The target is a stress-response A/B barrel domain-containing protein from Pezizales.

Target sequence: MPITHLVTFRLPPPTPAPSSLDSPSPTPAELLCSDFAALQHRCVRPDGTPYILNIRGGRNCSIEGLEQRGYTHTFVVEFASTEDRDYYVNEDPAHREFVGELVRAVVGGVDGVLVVDFEEGVY

Starting nanobody, numbered sequentially: QVQLQESGGGLVQPGGSLRLSCAASGTTLGKHNVGWYRQAPGKERELVASIFIFDLESYAESVEGRFTISRDNVKNTLYLQMNSLKPEDTAMYYCRDKKYDSWGQGTQVTVSS

Modelled complex:
Amino acid sequence: MPITHLVTFRLPPPTPAPSSLDSPSPTPAELLCSDFAALQHRCVRPDGTPYILNIRGGRNCSIEGLEQRGYTHTFVVEFASTEDRDYYVNEDPAHREFVGELVRAVVGGVDGVLVVDFEEGVY
Amino acid sequence: QVQLQESGGGLVQPGGSLRLSCAASGTTLGKHNVGWYRQAPGKERELVASIFIFDLESYAESVEGRFTISRDNVKNTLYLQMNSLKPEDTAMYYCRDKKYDSWGQGTQVTVSS
Repeated sequence: MPITHLVTFRLPPPTPAPSSLDSPSPTPAELLCSDFAALQHRCVRPDGTPYILNIRGGRNCSIEGLEQRGYTHTFVVEFASTEDRDYYVNEDPAHREFVGELVRAVVGGVDGVLVVDFEEGVY
Repeated sequence: QVQLQESGGGLVQPGGSLRLSCAASGTTLGKHNVGWYRQAPGKERELVASIFIFDLESYAESVEGRFTISRDNVKNTLYLQMNSLKPEDTAMYYCRDKKYDSWGQGTQVTVSS
């Protein structure tokens, strides 16, 4: 059964100082998000086979004013099976590297990340 | 019921060291989402150090390089080694297992000359 893996996190507000302008560079938030999206091709089984079906995400643009707790970004990762999700969470070295990067970037460390997994139609 | 008991706090001079312990009973400490928090008078509790997936460690900026979190799964105990202590580190320190939403009673750390 497919598993949807939802990751929501708090990034600090953008730093206001893009002062040195020889060339524009991506913000730390843009770099982190690019690294997250890149996991779709970087996460492979030991035989080199990619296993993530899709990754998409973006900045929180909710307008309802409901309990947001300061979360600024959400990503959605799709797996074909529980086995693929389990490998991602427990074994994958690209994921391990990214988790370190994510937690260093978020406000509040691990408390700044919310993870929810679900199987479509299972209530 | 998960019960957490902190110990190892005390009075120490600036630059000194303490090692906090958090013994768990009633269940095994979670593999992930365990950590140390602190609360200074008049402030909210803040995360100090945690262990999360892949056994990675996270530290508040104010303690990075000075504090080290660790655990001993055989003793079911979480540790916080605190070096180069500053007066700003004065607080009640708590351990937490977020999987069970459990807190300890706290241990006081006071850094003063």

All structures and outcomes here are computed predictions, untested by experiment.

The starting nanobody has no reliable pose, so F52 in its CDR2 has no defined contacts. Does F52V exceed, retain or fall short of its predicted binding?

Result: Exceeds it, and F52V becomes the current lead. A pose emerges with V52 against target V110. A compact hydrophobic side chain probably fits here more easily than a ring.

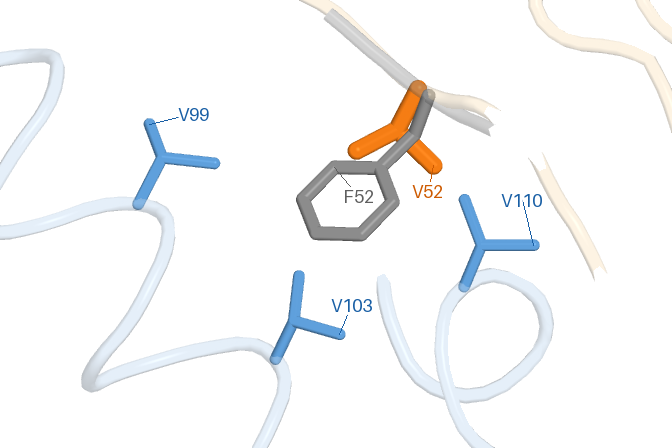
F52V near target V99, V103 and V110, with old side chains gray, new ones orange and target residues blue. The close-ups each come from a single predicted structure, whose polar contacts are dashed; a bond that most other predictions lack is treated as absent in the text.

Binder N33 (CDR1) and S50 (CDR2) graze target V110. F54 (CDR2) lies against target V89, N90, E91, H95, R96 and V99, with a backbone hydrogen bond to that arginine. Is combining N33K, S50N and F54L enhancing, neutral or detrimental to predicted affinity?

Result: Strongly detrimental, with no dependable pose. Leucine may cover too little of the helical surface, though any of the replacements could be responsible.

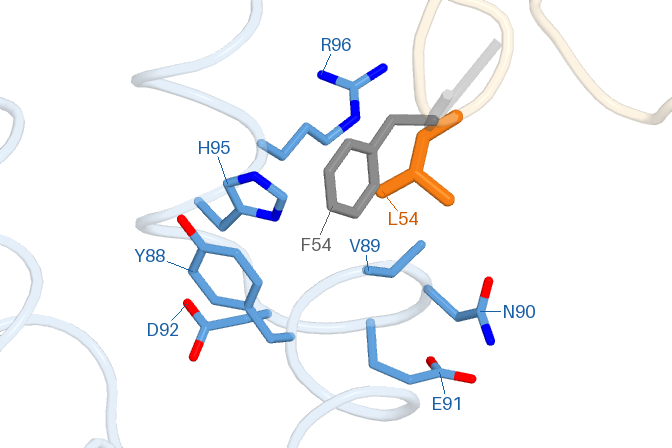
F54L overlaid on the earlier pose, near target V89, H95 and R96.

Within CDR2, V52 touches target V110, F54 covers the V89 to V99 patch, and L56 touches target V99. How does V52L with F54E and L56I stack up against the current lead on predicted binding?

Result: Far behind it, with no settled pose. Glutamate brings charge where a ring was packed, a plausible cause that this design does not isolate.

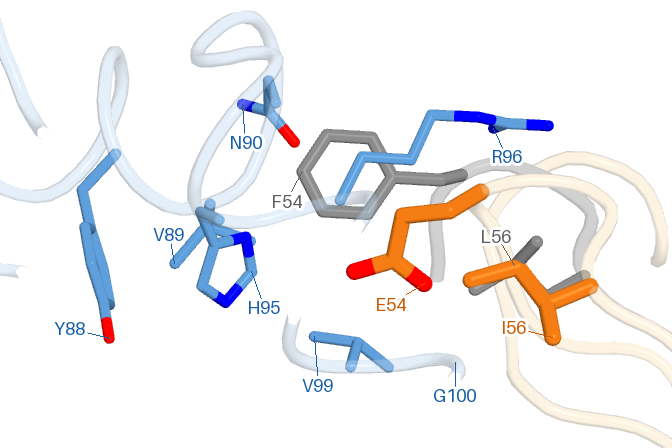
F54E and L56I near target H95, R96 and V99.

Binder L56 rests on target V99. Does L56F alone cost us any predicted binding?

Result: No cost; binding holds about level, and the current lead stays. F56 reaches target V99, G100 and V103, while binder N33, L47 and S50 settle against V110. However, F54 loses target V89 and E91, and binder K98 loses a hydrogen bond, so the changes may cancel.

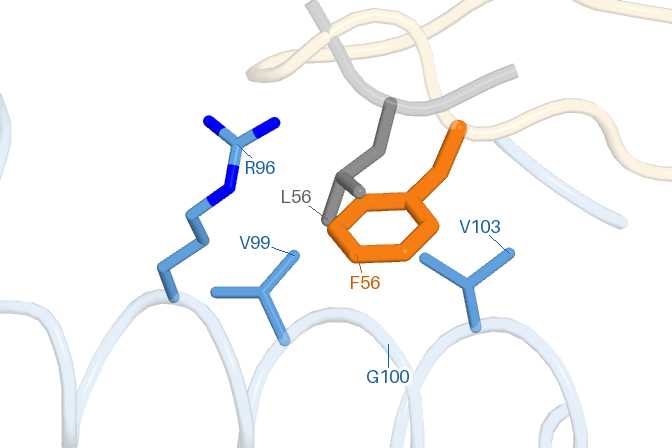
L56F beside target V99, G100 and V103.

In CDR3, K98 forms a salt bridge with target D111 and a hydrogen bond to the backbone of V110. Would K98Y be a gain or a loss for predicted binding?

Result: A large loss, leaving no reliable pose. Tyrosine cannot supply the positive charge, and its bulk may fit poorly here.

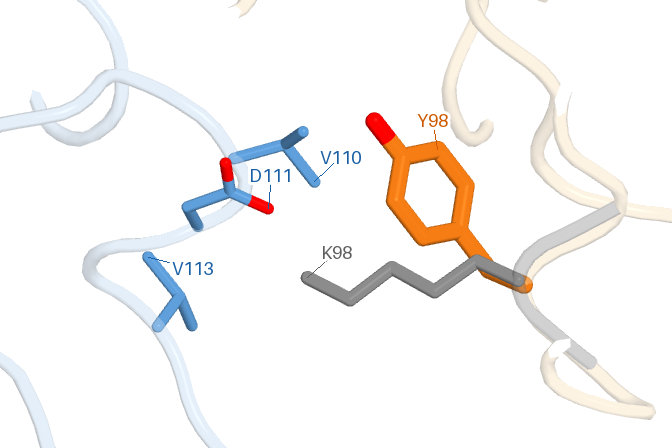
K98Y near target V110, D111 and V113.

Binder V52, F54 and L56 meet target V110, the V89 to V99 patch and V99, respectively. Does V52S with F54Y and L56P exceed, retain or fall short of the current lead's predicted binding?

Result: Falls far short, and the pose becomes uncertain. Serine offers less hydrophobic surface, tyrosine adds a polar group and proline constrains the backbone; any could contribute.

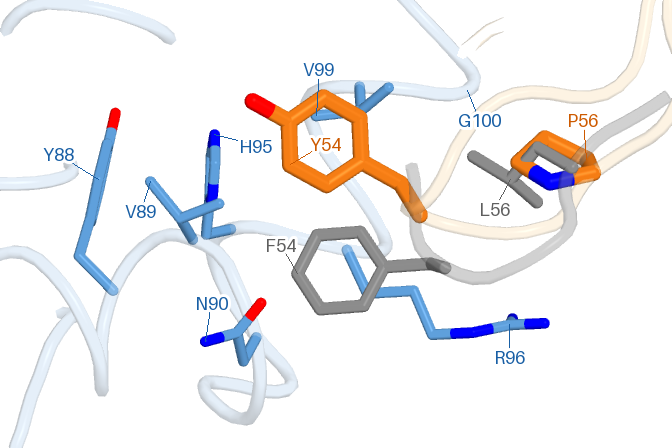
F54Y and L56P overlaid on the earlier pose, near target H95, R96 and V99.

Binder V52 sits on target V110, F54 spreads around target H95, and K98 pairs with target D111. Is combining V52Y, F54K and K98N enhancing, neutral or detrimental to predicted affinity?

Result: Highly detrimental, with no trustworthy pose. Hydrophobic packing and a charge pairing are disturbed together, so the cause cannot be separated out.

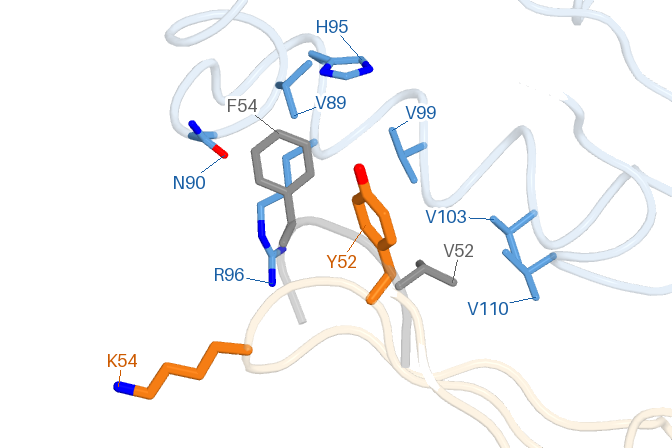
F54K and V52Y overlaid on the earlier pose, near target H95, R96 and V110.

Binder L56 makes a nonpolar contact with target V99. How does L56S stack up against the current lead on predicted binding?

Result: Far behind it, without a dependable pose. Since phenylalanine is tolerated here, serine is probably too small and polar to cover the valine.

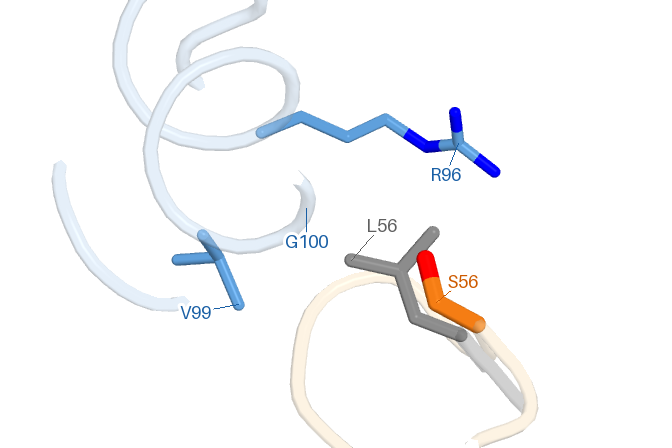
L56S overlaid on the earlier pose, near target R96, V99 and G100.

Binder S50 only brushes target V110. Does S50L cost us any predicted binding?

Result: Yes, a great deal, and no clear pose remains. A hydrophobic partner for valine sounds suitable, but branched leucine may crowd this spot.

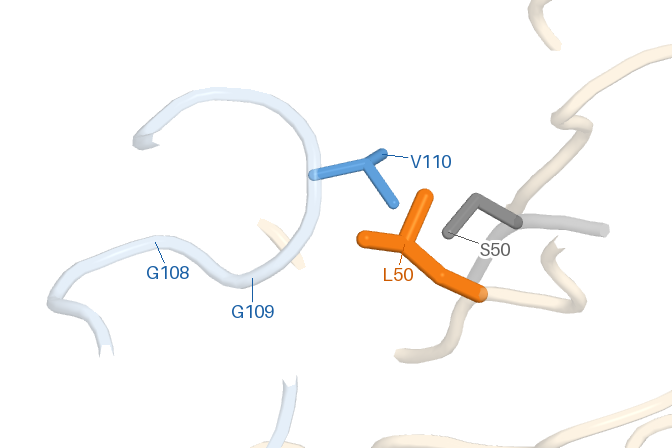
S50L near target G108, G109 and V110.

H32, in the binder's CDR1, has no consistent contact with the target. Would H32Y be a gain or a loss for predicted binding?

Result: A gain, and H32Y joins F52V in the current lead. Y32 lies against target V89 and hydrogen-bonds to N90, a neighboring pair that suits a ring with a polar tip. This apparently outweighs losing the salt bridge from binder R96 to target D111 and K98's hydrogen bond to target V110.

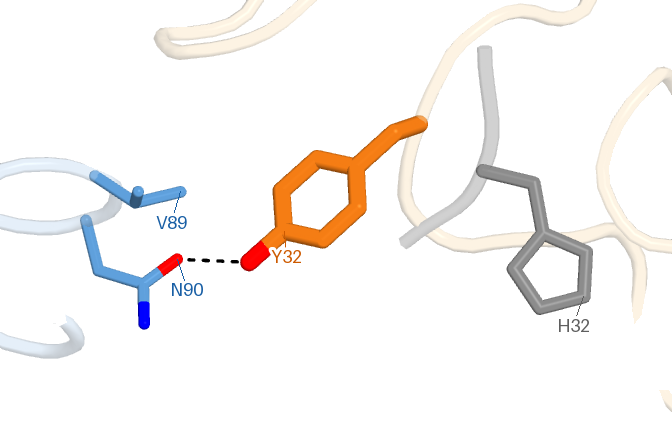
H32Y beside target V89 and N90.

Binder K98 still has its salt bridge with target D111. Does K98H exceed, retain or fall short of the current lead's predicted binding?

Result: Falls short. H98 only skims target V110 and D111. Binder R96 regains its bridge to D111, but in this setting that seems not to make up for the lysine.

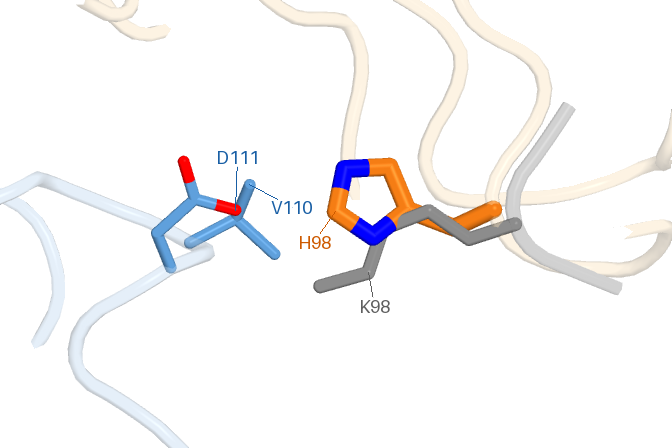
K98H beside target V110 and D111.

Binder V52 nestles against target V110. Is V52D enhancing, neutral or detrimental to predicted affinity?

Result: Severely detrimental, with no reliable pose. Aspartate is close to valine in size, so the likely problem is burying a charge against a nonpolar surface.

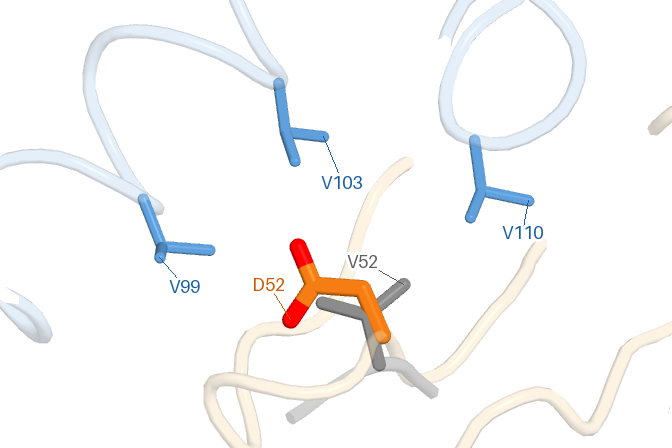
V52D overlaid on the earlier pose, near target V99, V103 and V110.

Binder Y32 engages target V89 and N90, S50 grazes V110, and L56 now touches target R96 and V99. How does Y32Q with S50K and L56M stack up against the current lead on predicted binding?

Result: Roughly level, so none is kept. The pose shifts: Q32 hydrogen-bonds to target N90, K50 has no regular partner, and M56 reaches V99, V103 and V110. Binder K31 gains N90 and a salt bridge with target E91, and I53 gains V89, while framework Y37 loses D111 and F54 loses N90. The rearrangement seems to trade contacts evenly.

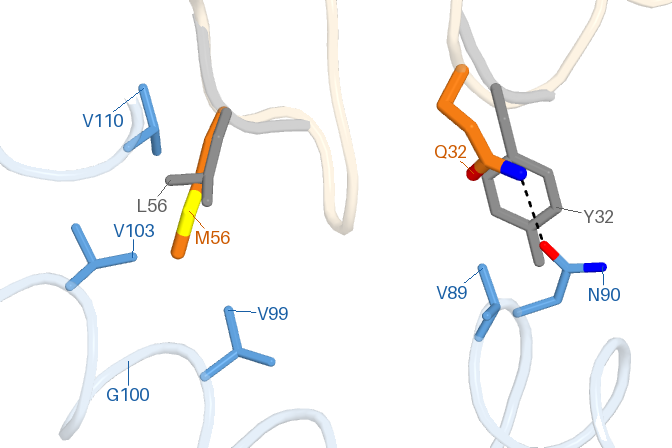
L56M and Y32Q near target N90, V99 and V110, with the old binder overlaid on the new pose.

Binder Y32 meets target V89 and N90, V52 meets V110, and K99 in CDR3 has no lasting contact. Does combining Y32H, V52F and K99L cost us any predicted binding?

Result: Yes, a large amount. H32 keeps the hydrogen bond to target N90 but not the V89 contact, F52 touches target V99, V103 and V110, and L99 stays unengaged. Binder L56 loses target R96. Undoing both earlier gains is the likely cause, even though F52 touches more residues than valine does.

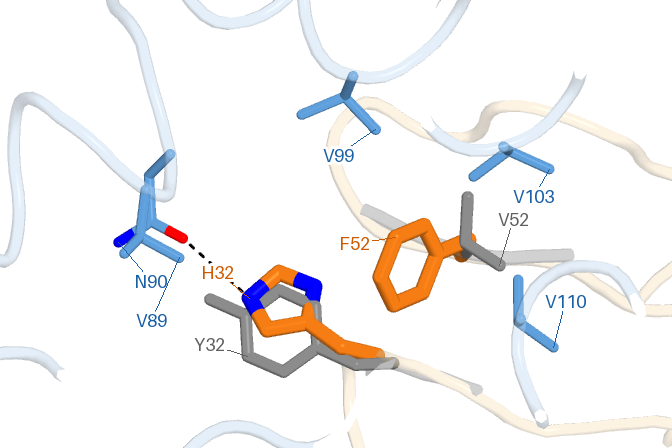
V52F and Y32H near target V89, N90, V99 and V110.

Binder F54 spans target V89, N90, E91, H95, R96 and V99. Would F54S alone be a gain or a loss for predicted binding?

Result: A large loss. S54 makes no sustained contact. Binder N33 gains target V110, and salt bridges join binder D55 to target R96 and binder R96 to target D111, yet these apparently cannot replace the ring's broad packing.

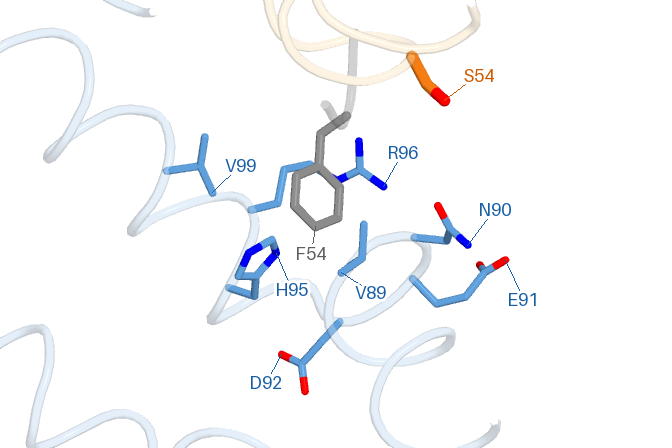
F54S near target V89, H95, R96 and V99.

Binder G30 (CDR1) and Y100 (CDR3) have no regular target contacts, while K98 pairs with target D111. Does G30S with K98H and Y100S exceed, retain or fall short of the current lead's predicted binding?

Result: Exceeds it, and all three enter the current lead. H98 rests on target V110, binder R96 bridges to D111, and neither serine engages the target. Because K98H alone is unfavorable, one or both serines seem to matter, perhaps through loop shape; the contacts do not show how.

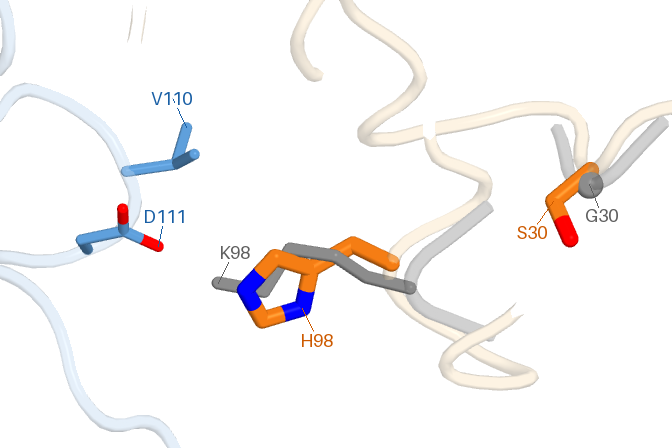
K98H and G30S, with target V110 and D111.

Binder S50 remains in light contact with target V110. Is S50I enhancing, neutral or detrimental to predicted affinity?

Result: Strongly detrimental, with no settled pose. As with leucine, branched hydrophobic bulk seems to fit badly. Flexible lysine is tolerated, but is seen only with other replacements and a shifted pose.

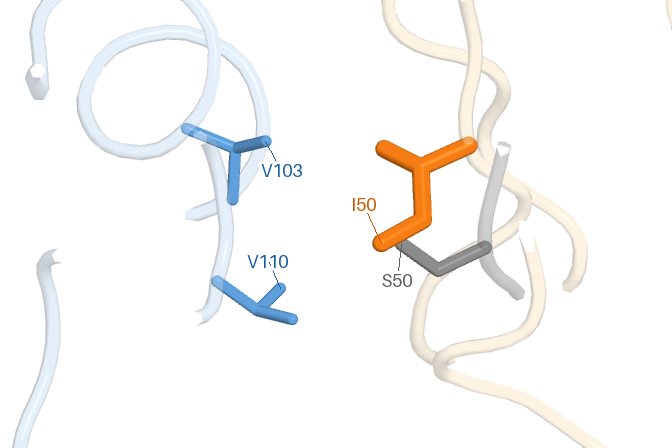
S50I near target V103 and V110.

Binder L56 lies against target R96 and V99. How does L56Y stack up against the current lead on predicted binding?

Result: Far behind it. Y56 touches target V99 and G100 and hydrogen-bonds to the backbone of target R96, but Y32 loses V89 and N90, and F54 loses V89. Phenylalanine holds level in an earlier lead, so accommodating the hydroxyl may be what disturbs these contacts.

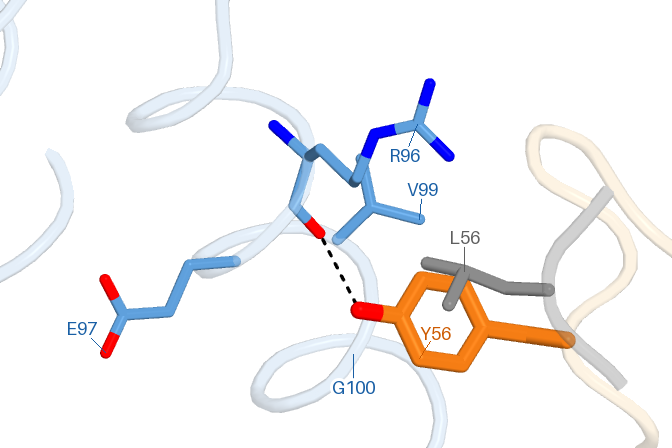
L56Y beside target R96, V99 and G100.

Binder F54 now contacts target V89, N90, E91, D92, H95, R96 and V99. Does F54Y cost us any predicted binding?

Result: Yes, binding drops. Y54 keeps much of the packing and hydrogen-bonds to target H95 and the backbones of Y88 and V89, while its own backbone bonds to target R96. However, Y32 loses V89 and N90, and L56 loses target R96. The new bonds seem to come at the neighbors' expense.

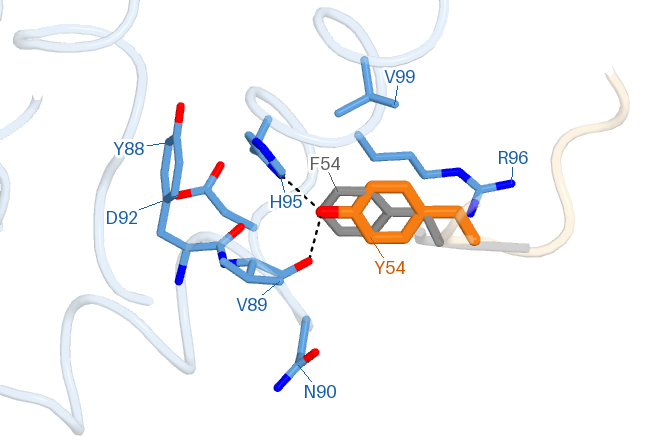
F54Y among target Y88, V89, H95 and R96.

The best design overall carries G30S, H32Y, F52V, K98H and Y100S. Its predicted binding is far better than the start's, with moderate confidence in the modelled interface.

Final sequence: QVQLQESGGGLVQPGGSLRLSCAASGTTLSKYNVGWYRQAPGKERELVASIVIFDLESYAESVEGRFTISRDNVKNTLYLQMNSLKPEDTAMYYCRDHKSDSWGQGTQVTVSS

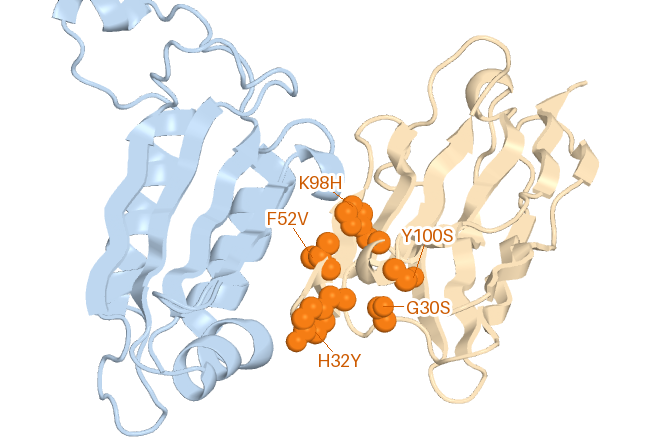
The final complex, with the target pale blue, the binder pale orange and the changed side chains as orange spheres.

The predictions favor a hydrophobic CDR2 laid across this target's largely helical surface. Phenylalanine at binder position 54 covers the patch from V89 to V99, compact valine at 52 meets V110, and leucine or phenylalanine at 56 covers V99. Binder I53, S58 and framework L47 add contacts with target V99, V103 and G109, respectively.

Around that core, they favor tyrosine at 32 for target V89 and N90, and polar partners for target D111, supplied by binder Y37 and R96. Position 98 depends on its setting: lysine does better than histidine until the serines at 30 and 100 come in alongside it.

They disfavor charge or a large ring at 52, serine or tyrosine at 54 and 56, branched hydrophobic residues at 50, and tyrosine at 98. Against this target, a new hydrogen bond or salt bridge is not expected to help if it costs the surrounding packing.